Engineer: The target is the DNA/RNA-binding protein Alba: MAEKINETGKKKDDNVIFVGKKGVMAYVLATVTQFNESDEVVIKARGRSINRAVDVAEIVRNRFVVGAVPSVEIGTEEIKGDDGTVNVSTIEITLTKI

The starting minibinder is: SDYPINKTKRHFRRLAYSGPGGIERAKAFLRKHERHLERLKRDAERSGDPTILRYAEEFEESVQKFHRYVEELEREQ

Structure prediction before any mutation:
Amino acid sequence: MAEKINETGKKKDDNVIFVGKKGVMAYVLATVTQFNESDEVVIKARGRSINRAVDVAEIVRNRFVVGAVPSVEIGTEEIKGDDGTVNVSTIEITLTKI
Amino acid sequence: SDYPINKTKRHFRRLAYSGPGGIERAKAFLRKHERHLERLKRDAERSGDPTILRYAEEFEESVQKFHRYVEELEREQ
Repeated sequence: MAEKINETGKKKDDNVIFVGKKGVMAYVLATVTQFNESDEVVIKARGRSINRAVDVAEIVRNRFVVGAVPSVEIGTEEIKGDDGTVNVSTIEITLTKI
Repeated sequence: SDYPINKTKRHFRRLAYSGPGGIERAKAFLRKHERHLERLKRDAERSGDPTILRYAEEFEESVQKFHRYVEELEREQ
């Protein structure tokens, strides 16, 4: 049986950390953990969680995976609310080990 | 549920079941996080910065959860 070998049997999507309302350090730990098996980790957030995502990325690259390079992409996502659709800002912060 | 914790638990589980020596690799990875925690605690003490202290406390809570989880994984072996 053929085995898909990319980063030792991991799915590509495993390198994404979606930041929500939990404490910052739980997301930091998840990000640092993912760097054990990936050279690149993507931190995603939207709306009020964007500030926390930036905090996570900064803590990771300054204290845990020192020297990782950030790349930032911003956007807008349309989501359904109670009264139709609402636009929400999004961020994707890619941290790459050198 | 607790998404970032569950994602990290999945990683520990993958290590533990990654073949001969898996549980020992999981324990070694936990020890790596324990060393990060000790450094963060020293930084908090040296600086007196309450923000760094809060980060160390949050990180310790997470590490303790993973310590217990790795013990569970060992018992499954």

Analyst: Every structure and outcome here is a computed prediction, not a measurement.

Engineer: Give me a call on the binder edits histidine 11 to tyrosine and isoleucine 52 to leucine: keep, cut, or indifferent?

Analyst: Keep; predicted binding improves. On the binder's first helix, Tyr11 meets the same target residues as histidine: Thr33, Asn36 and Glu37. On its third, Leu52 rests against target Arg63, which isoleucine only grazes. Either edit could be responsible. Both enter the template, the best design so far, on which each step builds.

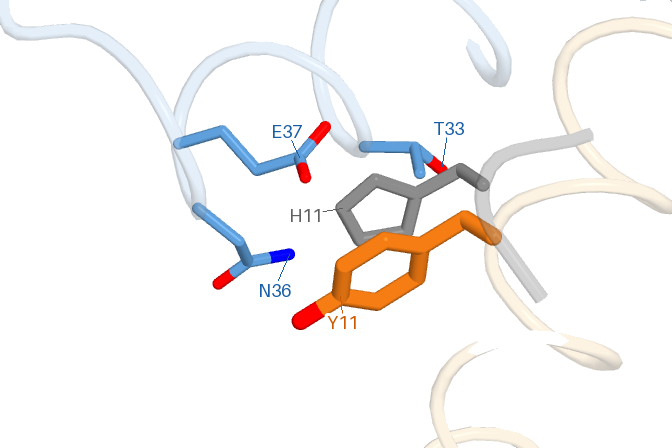
Histidine 11 to tyrosine beside target Thr33, Asn36 and Glu37, with the old side chain gray, the new one orange and target residues blue. In every panel, a dashed line is a polar contact in that particular model; the text counts only contacts that most of the models share.

Engineer: True or false: proline 4 to valine, asparagine 6 to glutamate and aspartate 43 to glutamate would boost affinity.

Analyst: False; predicted affinity goes down, so the template stays. Binder Pro4 touches target Lys22, Ala26 and Tyr27, while valine shifts to Tyr27 and Ala30. Binder position 6 has no steady contact either way, and Glu43 preserves the salt bridge to target Arg63. No single culprit stands out.

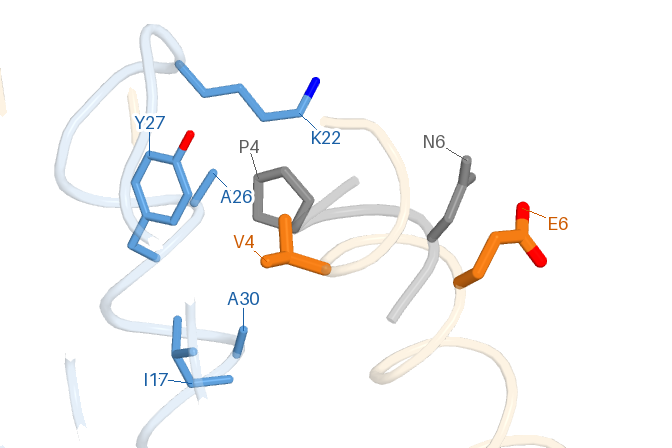
Proline 4 to valine and asparagine 6 to glutamate, with target Lys22, Ala26, Tyr27 and Ala30.

Engineer: Would a variant with arginine 14 to lysine, aspartate 43 to isoleucine and phenylalanine 59 to aspartate beat the template?

Analyst: Probably not; it is predicted to fall far short. Binder Lys14 still pairs with target Glu37, but Ile43 loses the bridge to target Arg63. Binder Phe59 covers target Met25, Leu29 and Phe64, whereas aspartate reaches only Met25. Breaking a charge pair and putting a charge on an oily patch may both hurt.

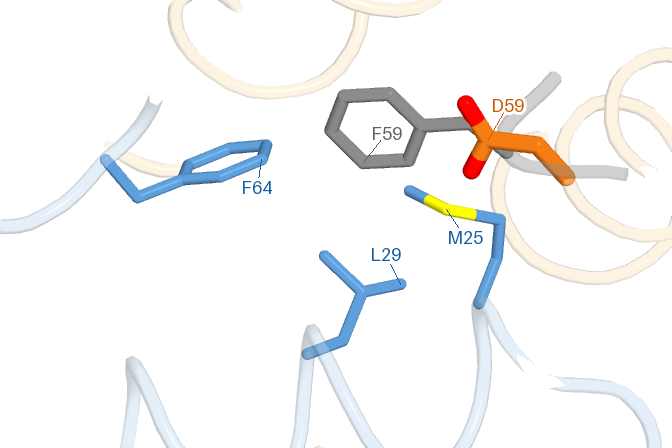
Phenylalanine 59 to aspartate, with target Met25, Leu29 and Phe64.

Engineer: What do histidine 33 to methionine, aspartate 43 to glutamate and tyrosine 55 to aspartate do to binding?

Analyst: Nothing notable; modelled binding holds steady, and the template is unchanged. The first two edits preserve contact with target Leu29 and Arg63, respectively. Binder Tyr55 spans target Val24, Met25 and Ile59, while its replacement retains only Met25. The contacts don't explain why that loss is tolerated.

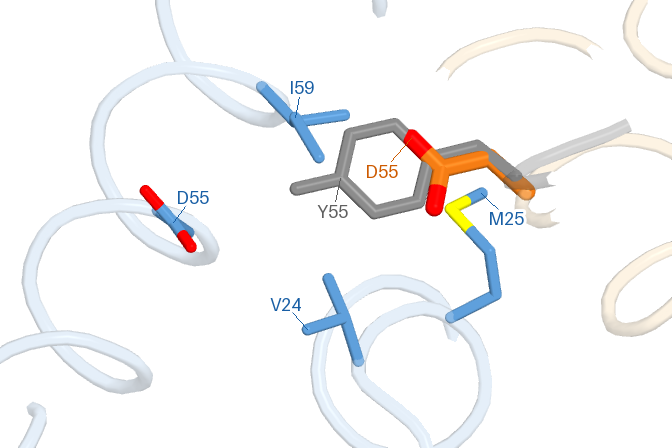
Tyrosine 55 to aspartate, with the target's Val24, Met25, Asp55 and Ile59.

Engineer: What's the effect of arginine 14 to phenylalanine with aspartate 43 to tyrosine?

Analyst: Negative, and the predicted drop is large. In the template, these positions form salt bridges with target Glu37 and Arg63, which uncharged rings cannot do. That is a plausible cause, but the variant has no reliable bound structure to inspect.

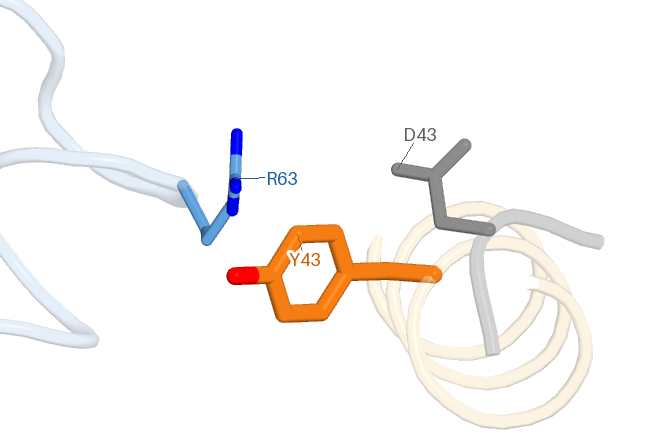
Aspartate 43 to tyrosine, with target Arg63.

Engineer: Tell me if histidine 36 to tryptophan, glutamate 57 to arginine and serine 62 to alanine compromise binding.

Analyst: They don't; they strengthen predicted binding, and all three join the template. On the binder's second helix, Trp36 keeps histidine's contact with target Phe64 and adds Val32, so the larger ring may cover more hydrophobic surface. Binder position 57 has no steady partner before or after, and 62 only skims the target. Still, this step doesn't isolate the tryptophan.

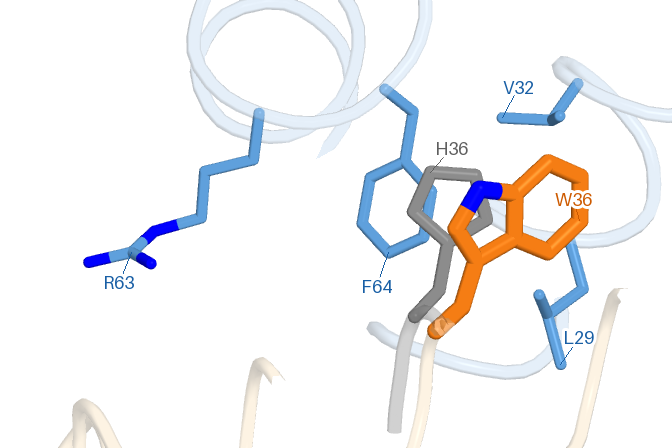
Histidine 36 to tryptophan, with target Leu29, Val32, Arg63 and Phe64.

Engineer: Your call on phenylalanine 29 to leucine: keep, cut, or indifferent?

Analyst: Indifferent; computed binding is flat. The side chain trades target Thr33 for Asn36, apparently an even exchange. The template retains phenylalanine.

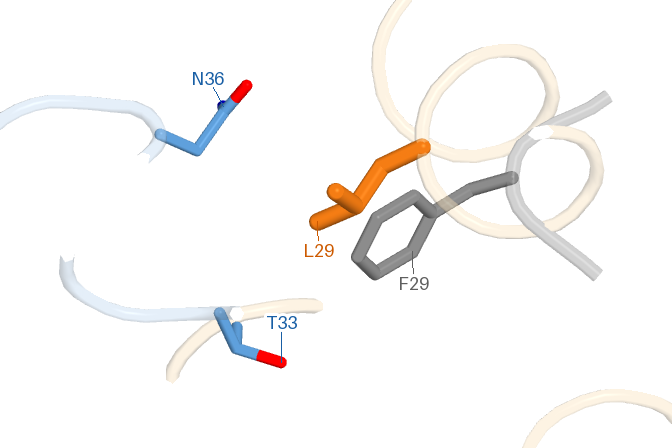
Phenylalanine 29 to leucine, with target Thr33 and Asn36.

Engineer: True or false: histidine 33 to asparagine, leucine 40 to glutamine and aspartate 43 to glutamine would raise affinity.

Analyst: False; expected affinity falls sharply. Both glutamines hydrogen-bond to target Arg63, replacing leucine's packing and aspartate's salt bridge, and neutral partners may be poor substitutes. Binder Asn33 also makes only glancing contact with target Leu29, and binder Tyr3 loses its hydrogen bond to the backbone of target Phe18.

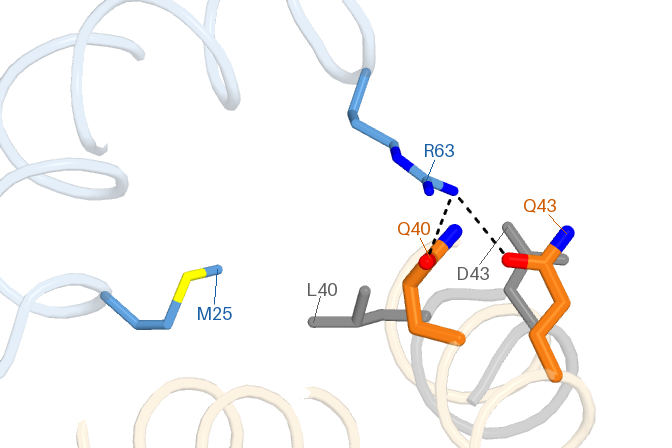
Leucine 40 to glutamine and aspartate 43 to glutamine, with target Met25 and Arg63.

Engineer: If built, would proline 4 to tryptophan, threonine 8 to isoleucine and arginine 14 to tyrosine outdo the template?

Analyst: Probably not; predicted binding falls short. Binder Ile8 adds target Leu29 and Ala30 to threonine's contact with Thr33. But binder Trp4 keeps only target Ala26 among proline's partners, and Tyr14 gives up the bridge to target Glu37. The losses seem to outweigh the gain.

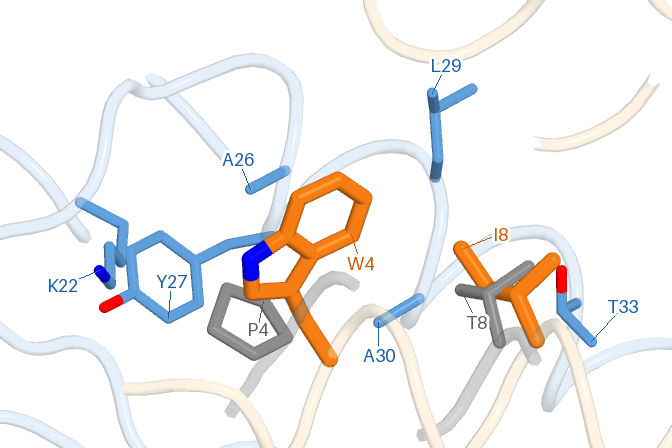
Proline 4 to tryptophan and threonine 8 to isoleucine, with target Lys22, Ala26, Tyr27, Leu29, Ala30 and Thr33.

Engineer: What happens to binding with tryptophan 36 to leucine and alanine 62 to aspartate?

Analyst: It weakens in the prediction. Binder Leu36 holds target Phe64 but lets go of Val32. Binder Asp62 presses a charge against hydrophobic target Leu29, which alanine only brushes. Either could be costly.

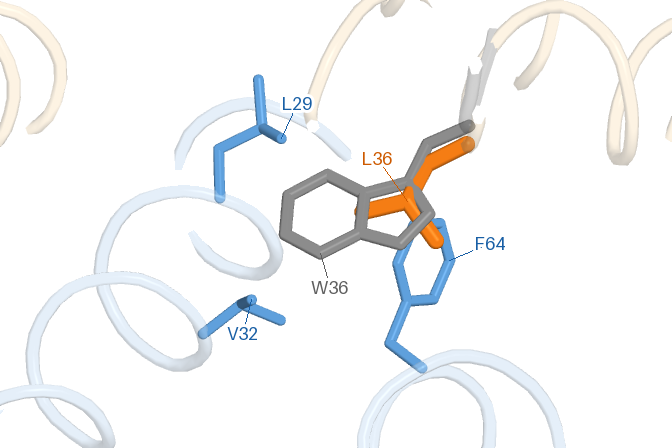
Tryptophan 36 to leucine, with target Leu29, Val32 and Phe64.

Engineer: A verdict on the effect of lysine 7 to serine plus phenylalanine 66 to tryptophan?

Analyst: Negative, by a wide computed margin. Binder Lys7 lies along target Ile17 and hydrogen-bonds to the backbone of Asp14; serine seems too short for either job. Binder Trp66 touches target Leu29 as phenylalanine does, though its extra bulk could also matter.

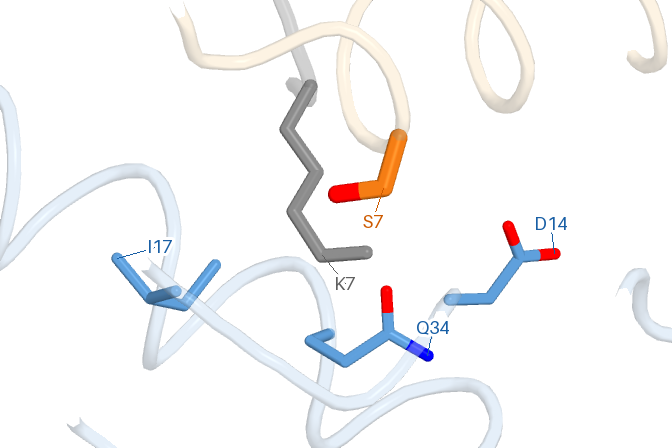
Lysine 7 to serine, with the old binder laid onto the new pose beside target Asp14, Ile17 and Gln34.

Engineer: Tell me if tyrosine 55 to histidine and glutamate 58 to arginine compromise binding.

Analyst: Yes, predicted binding is badly compromised. Binder His55 keeps tyrosine's partners. Binder Glu58 hydrogen-bonds to the backbone of target Val24 and Met25, while arginine merely leans on Met25. Those residues begin a target helix, where negative charge is generally favored, so the charge reversal is a reasonable suspect.

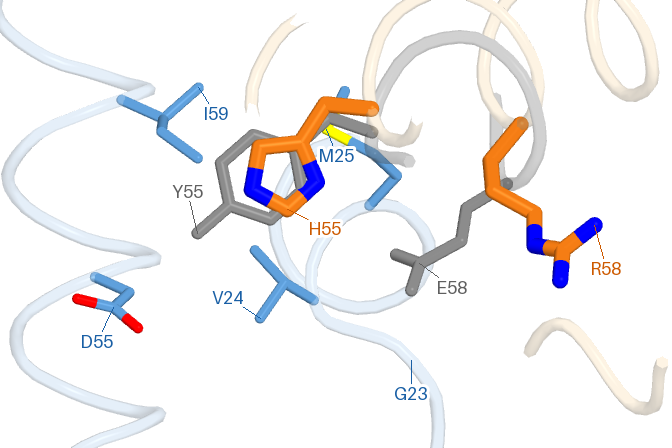
Tyrosine 55 to histidine and glutamate 58 to arginine, with target Gly23, Val24, Met25 and Ile59.

Engineer: Keep, cut, or indifferent on threonine 8 to phenylalanine, histidine 33 to tyrosine and tyrosine 55 to tryptophan?

Analyst: Cut; modelled binding worsens. Binder Phe8 loses most of threonine's contact with target Thr33. Binder Tyr33 swaps target Leu29 for a hydrogen bond to that same Thr33, and binder Trp55 loses target Val24. The larger side chains may fit less well.

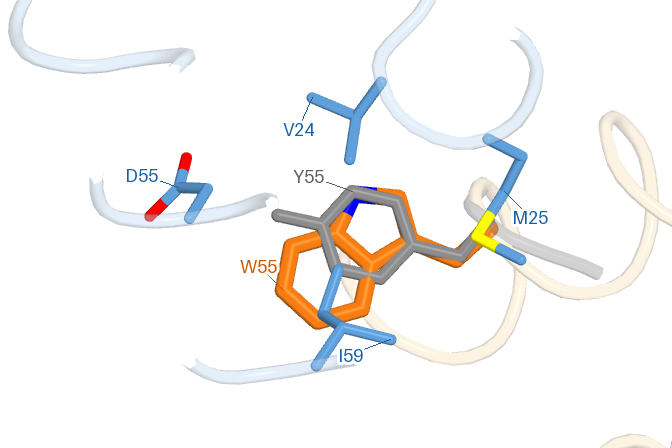
Tyrosine 55 to tryptophan, with target Val24, Met25, Asp55 and Ile59.

Engineer: True or false: tyrosine 11 to alanine would boost affinity.

Analyst: False; computed affinity drops. The ring lies across target Thr33, Asn36 and Glu37, while alanine scarcely reaches that surface. As the only edit in this step, it suggests that the ring's coverage matters.

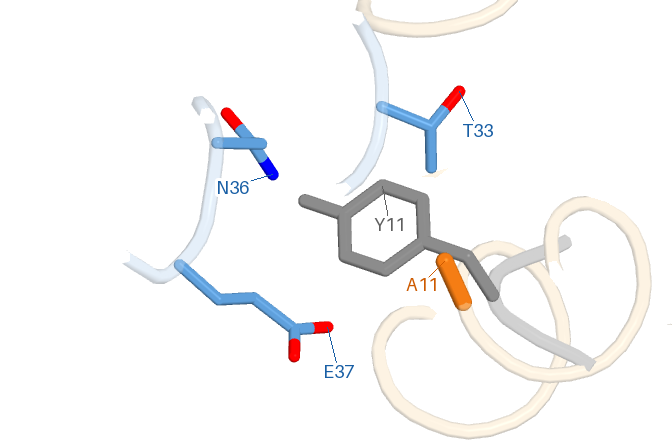
Tyrosine 11 to alanine, with target Thr33, Asn36 and Glu37.

Engineer: Would tyrosine 3 to phenylalanine, lysine 7 to arginine and glutamate 58 to aspartate beat the template?

Analyst: Probably not; they're predicted to be even, so the template stands. Binder Phe3 loses tyrosine's hold on target Phe18 and Tyr27, and binder Asp58 touches target Met25 without the backbone hydrogen bonds. Binder Arg7 may compensate: it keeps lysine's partners and adds hydrogen bonds to target Gln34 and the Val16 backbone.

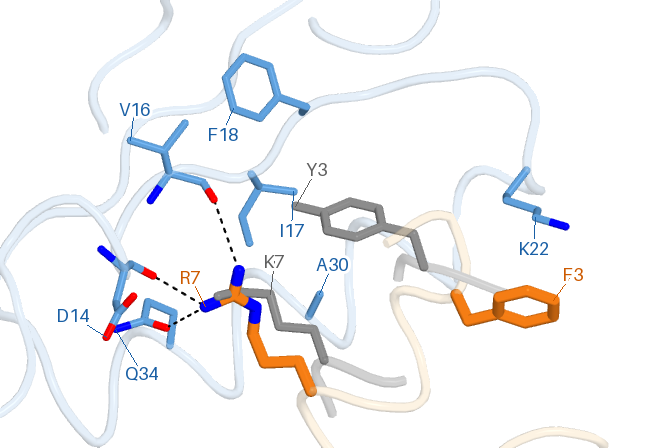
Lysine 7 to arginine and tyrosine 3 to phenylalanine, with target Asp14, Val16, Ile17, Phe18 and Gln34.

Engineer: What do lysine 7 to asparagine and phenylalanine 59 to tyrosine do?

Analyst: They weaken expected binding. Like serine, asparagine loses target Asp14 and Ile17, again hinting that reach matters. Binder Tyr59 keeps target Met25, Leu29 and Phe64, but its hydroxyl may be unwelcome on that nonpolar patch.

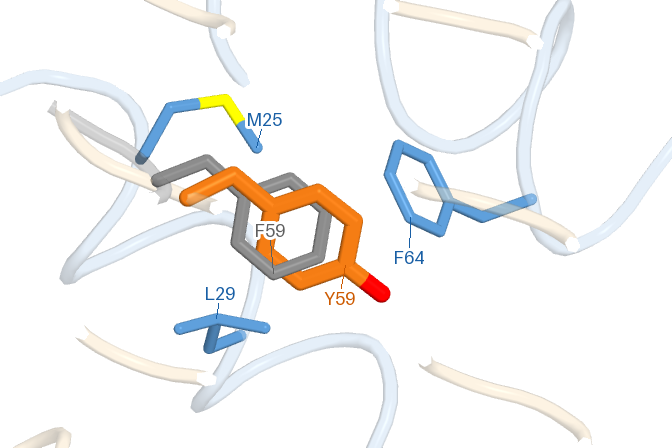
Phenylalanine 59 to tyrosine, with target Met25, Leu29 and Phe64.

Engineer: What's the effect of phenylalanine 66 to isoleucine?

Analyst: Positive; predicted binding improves, and Ile66 enters the template. On the binder's third helix, it touches target Leu29 less than phenylalanine does, so direct contact doesn't explain the gain. The smaller side chain may let the binder settle differently: its Thr8 now meets target Leu29 and its Tyr11 hydrogen-bonds to target Asn36, although some other contacts disappear.

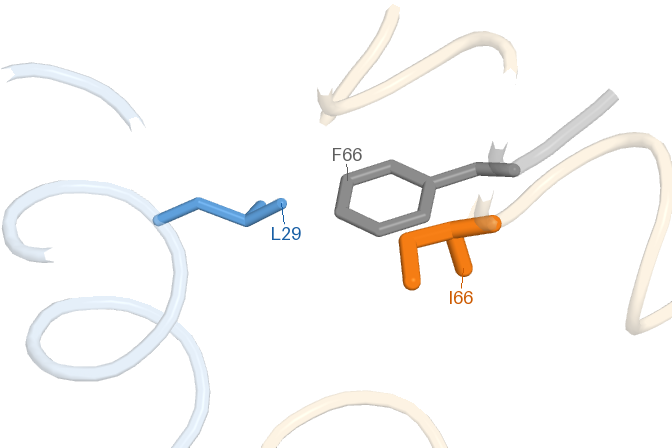
Phenylalanine 66 to isoleucine, with target Leu29.

Engineer: Tell me if proline 4 to valine, phenylalanine 29 to leucine and alanine 62 to leucine compromise binding.

Analyst: No, modelled binding is intact, though no better, so the template stays. This time valine keeps proline's target partners, Lys22, Ala26 and Tyr27. Binder position 29 retains target Asn36 but loses Thr33, while binder Leu62 gains target Met25 and Ala26. These shifts may cancel out.

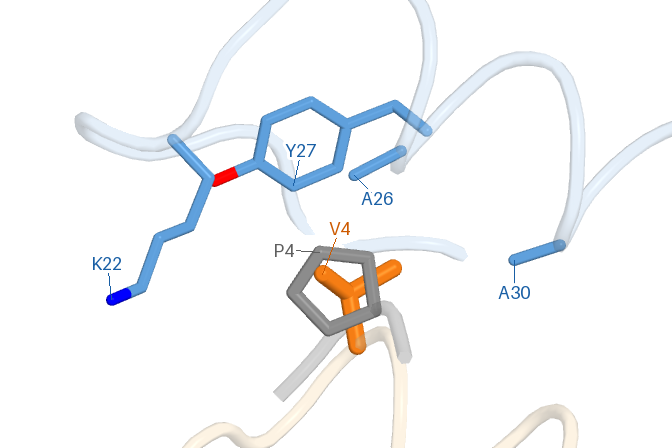
Proline 4 to valine, with target Lys22, Ala26, Tyr27 and Ala30.

Engineer: Which design is best overall?

Analyst: The template carrying Tyr11, Trp36, Leu52, Arg57, Ala62 and Ile66. Its interface is confidently modelled, and it is predicted to bind far better than the start. Its sequence is: SDYPINKTKRYFRRLAYSGPGGIERAKAFLRKHERWLERLKRDAERSGDPTLLRYAREFEEAVQKIHRYVEELEREQ

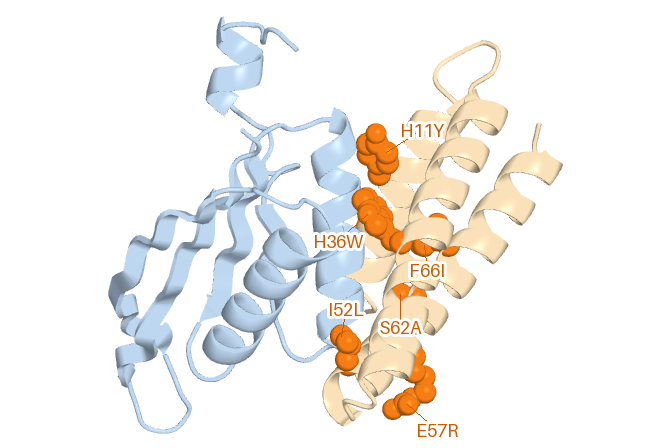
The final complex, with the target pale blue, the binder pale orange and side chains that differ from the start as orange spheres.

Engineer: What does this target want from a binder?

Analyst: The predictions favor hydrophobic cover for target Met25, Leu29, Val32 and Phe64, supplied by binder Phe59 and Trp36. They also favor tyrosine at binder position 11, across target Thr33, Asn36 and Glu37, and isoleucine over phenylalanine at 66.

Around that core, they favor a long, positive side chain at binder position 7 for the target's Asp14 backbone, and a positive one at 14 for target Glu37. Acids suit binder position 43, opposite target Arg63, and 58, beside target Met25.

Variants fare worse when they shorten binder position 7 or 11, remove the salt bridges, reverse the charge at 58, put aspartate at 59 or 62, or place large rings at 4 or 8. Most of those edits come in groups, so their individual effects remain inferences. The clearest single-edit predictions support the binder's Tyr11 and Ile66.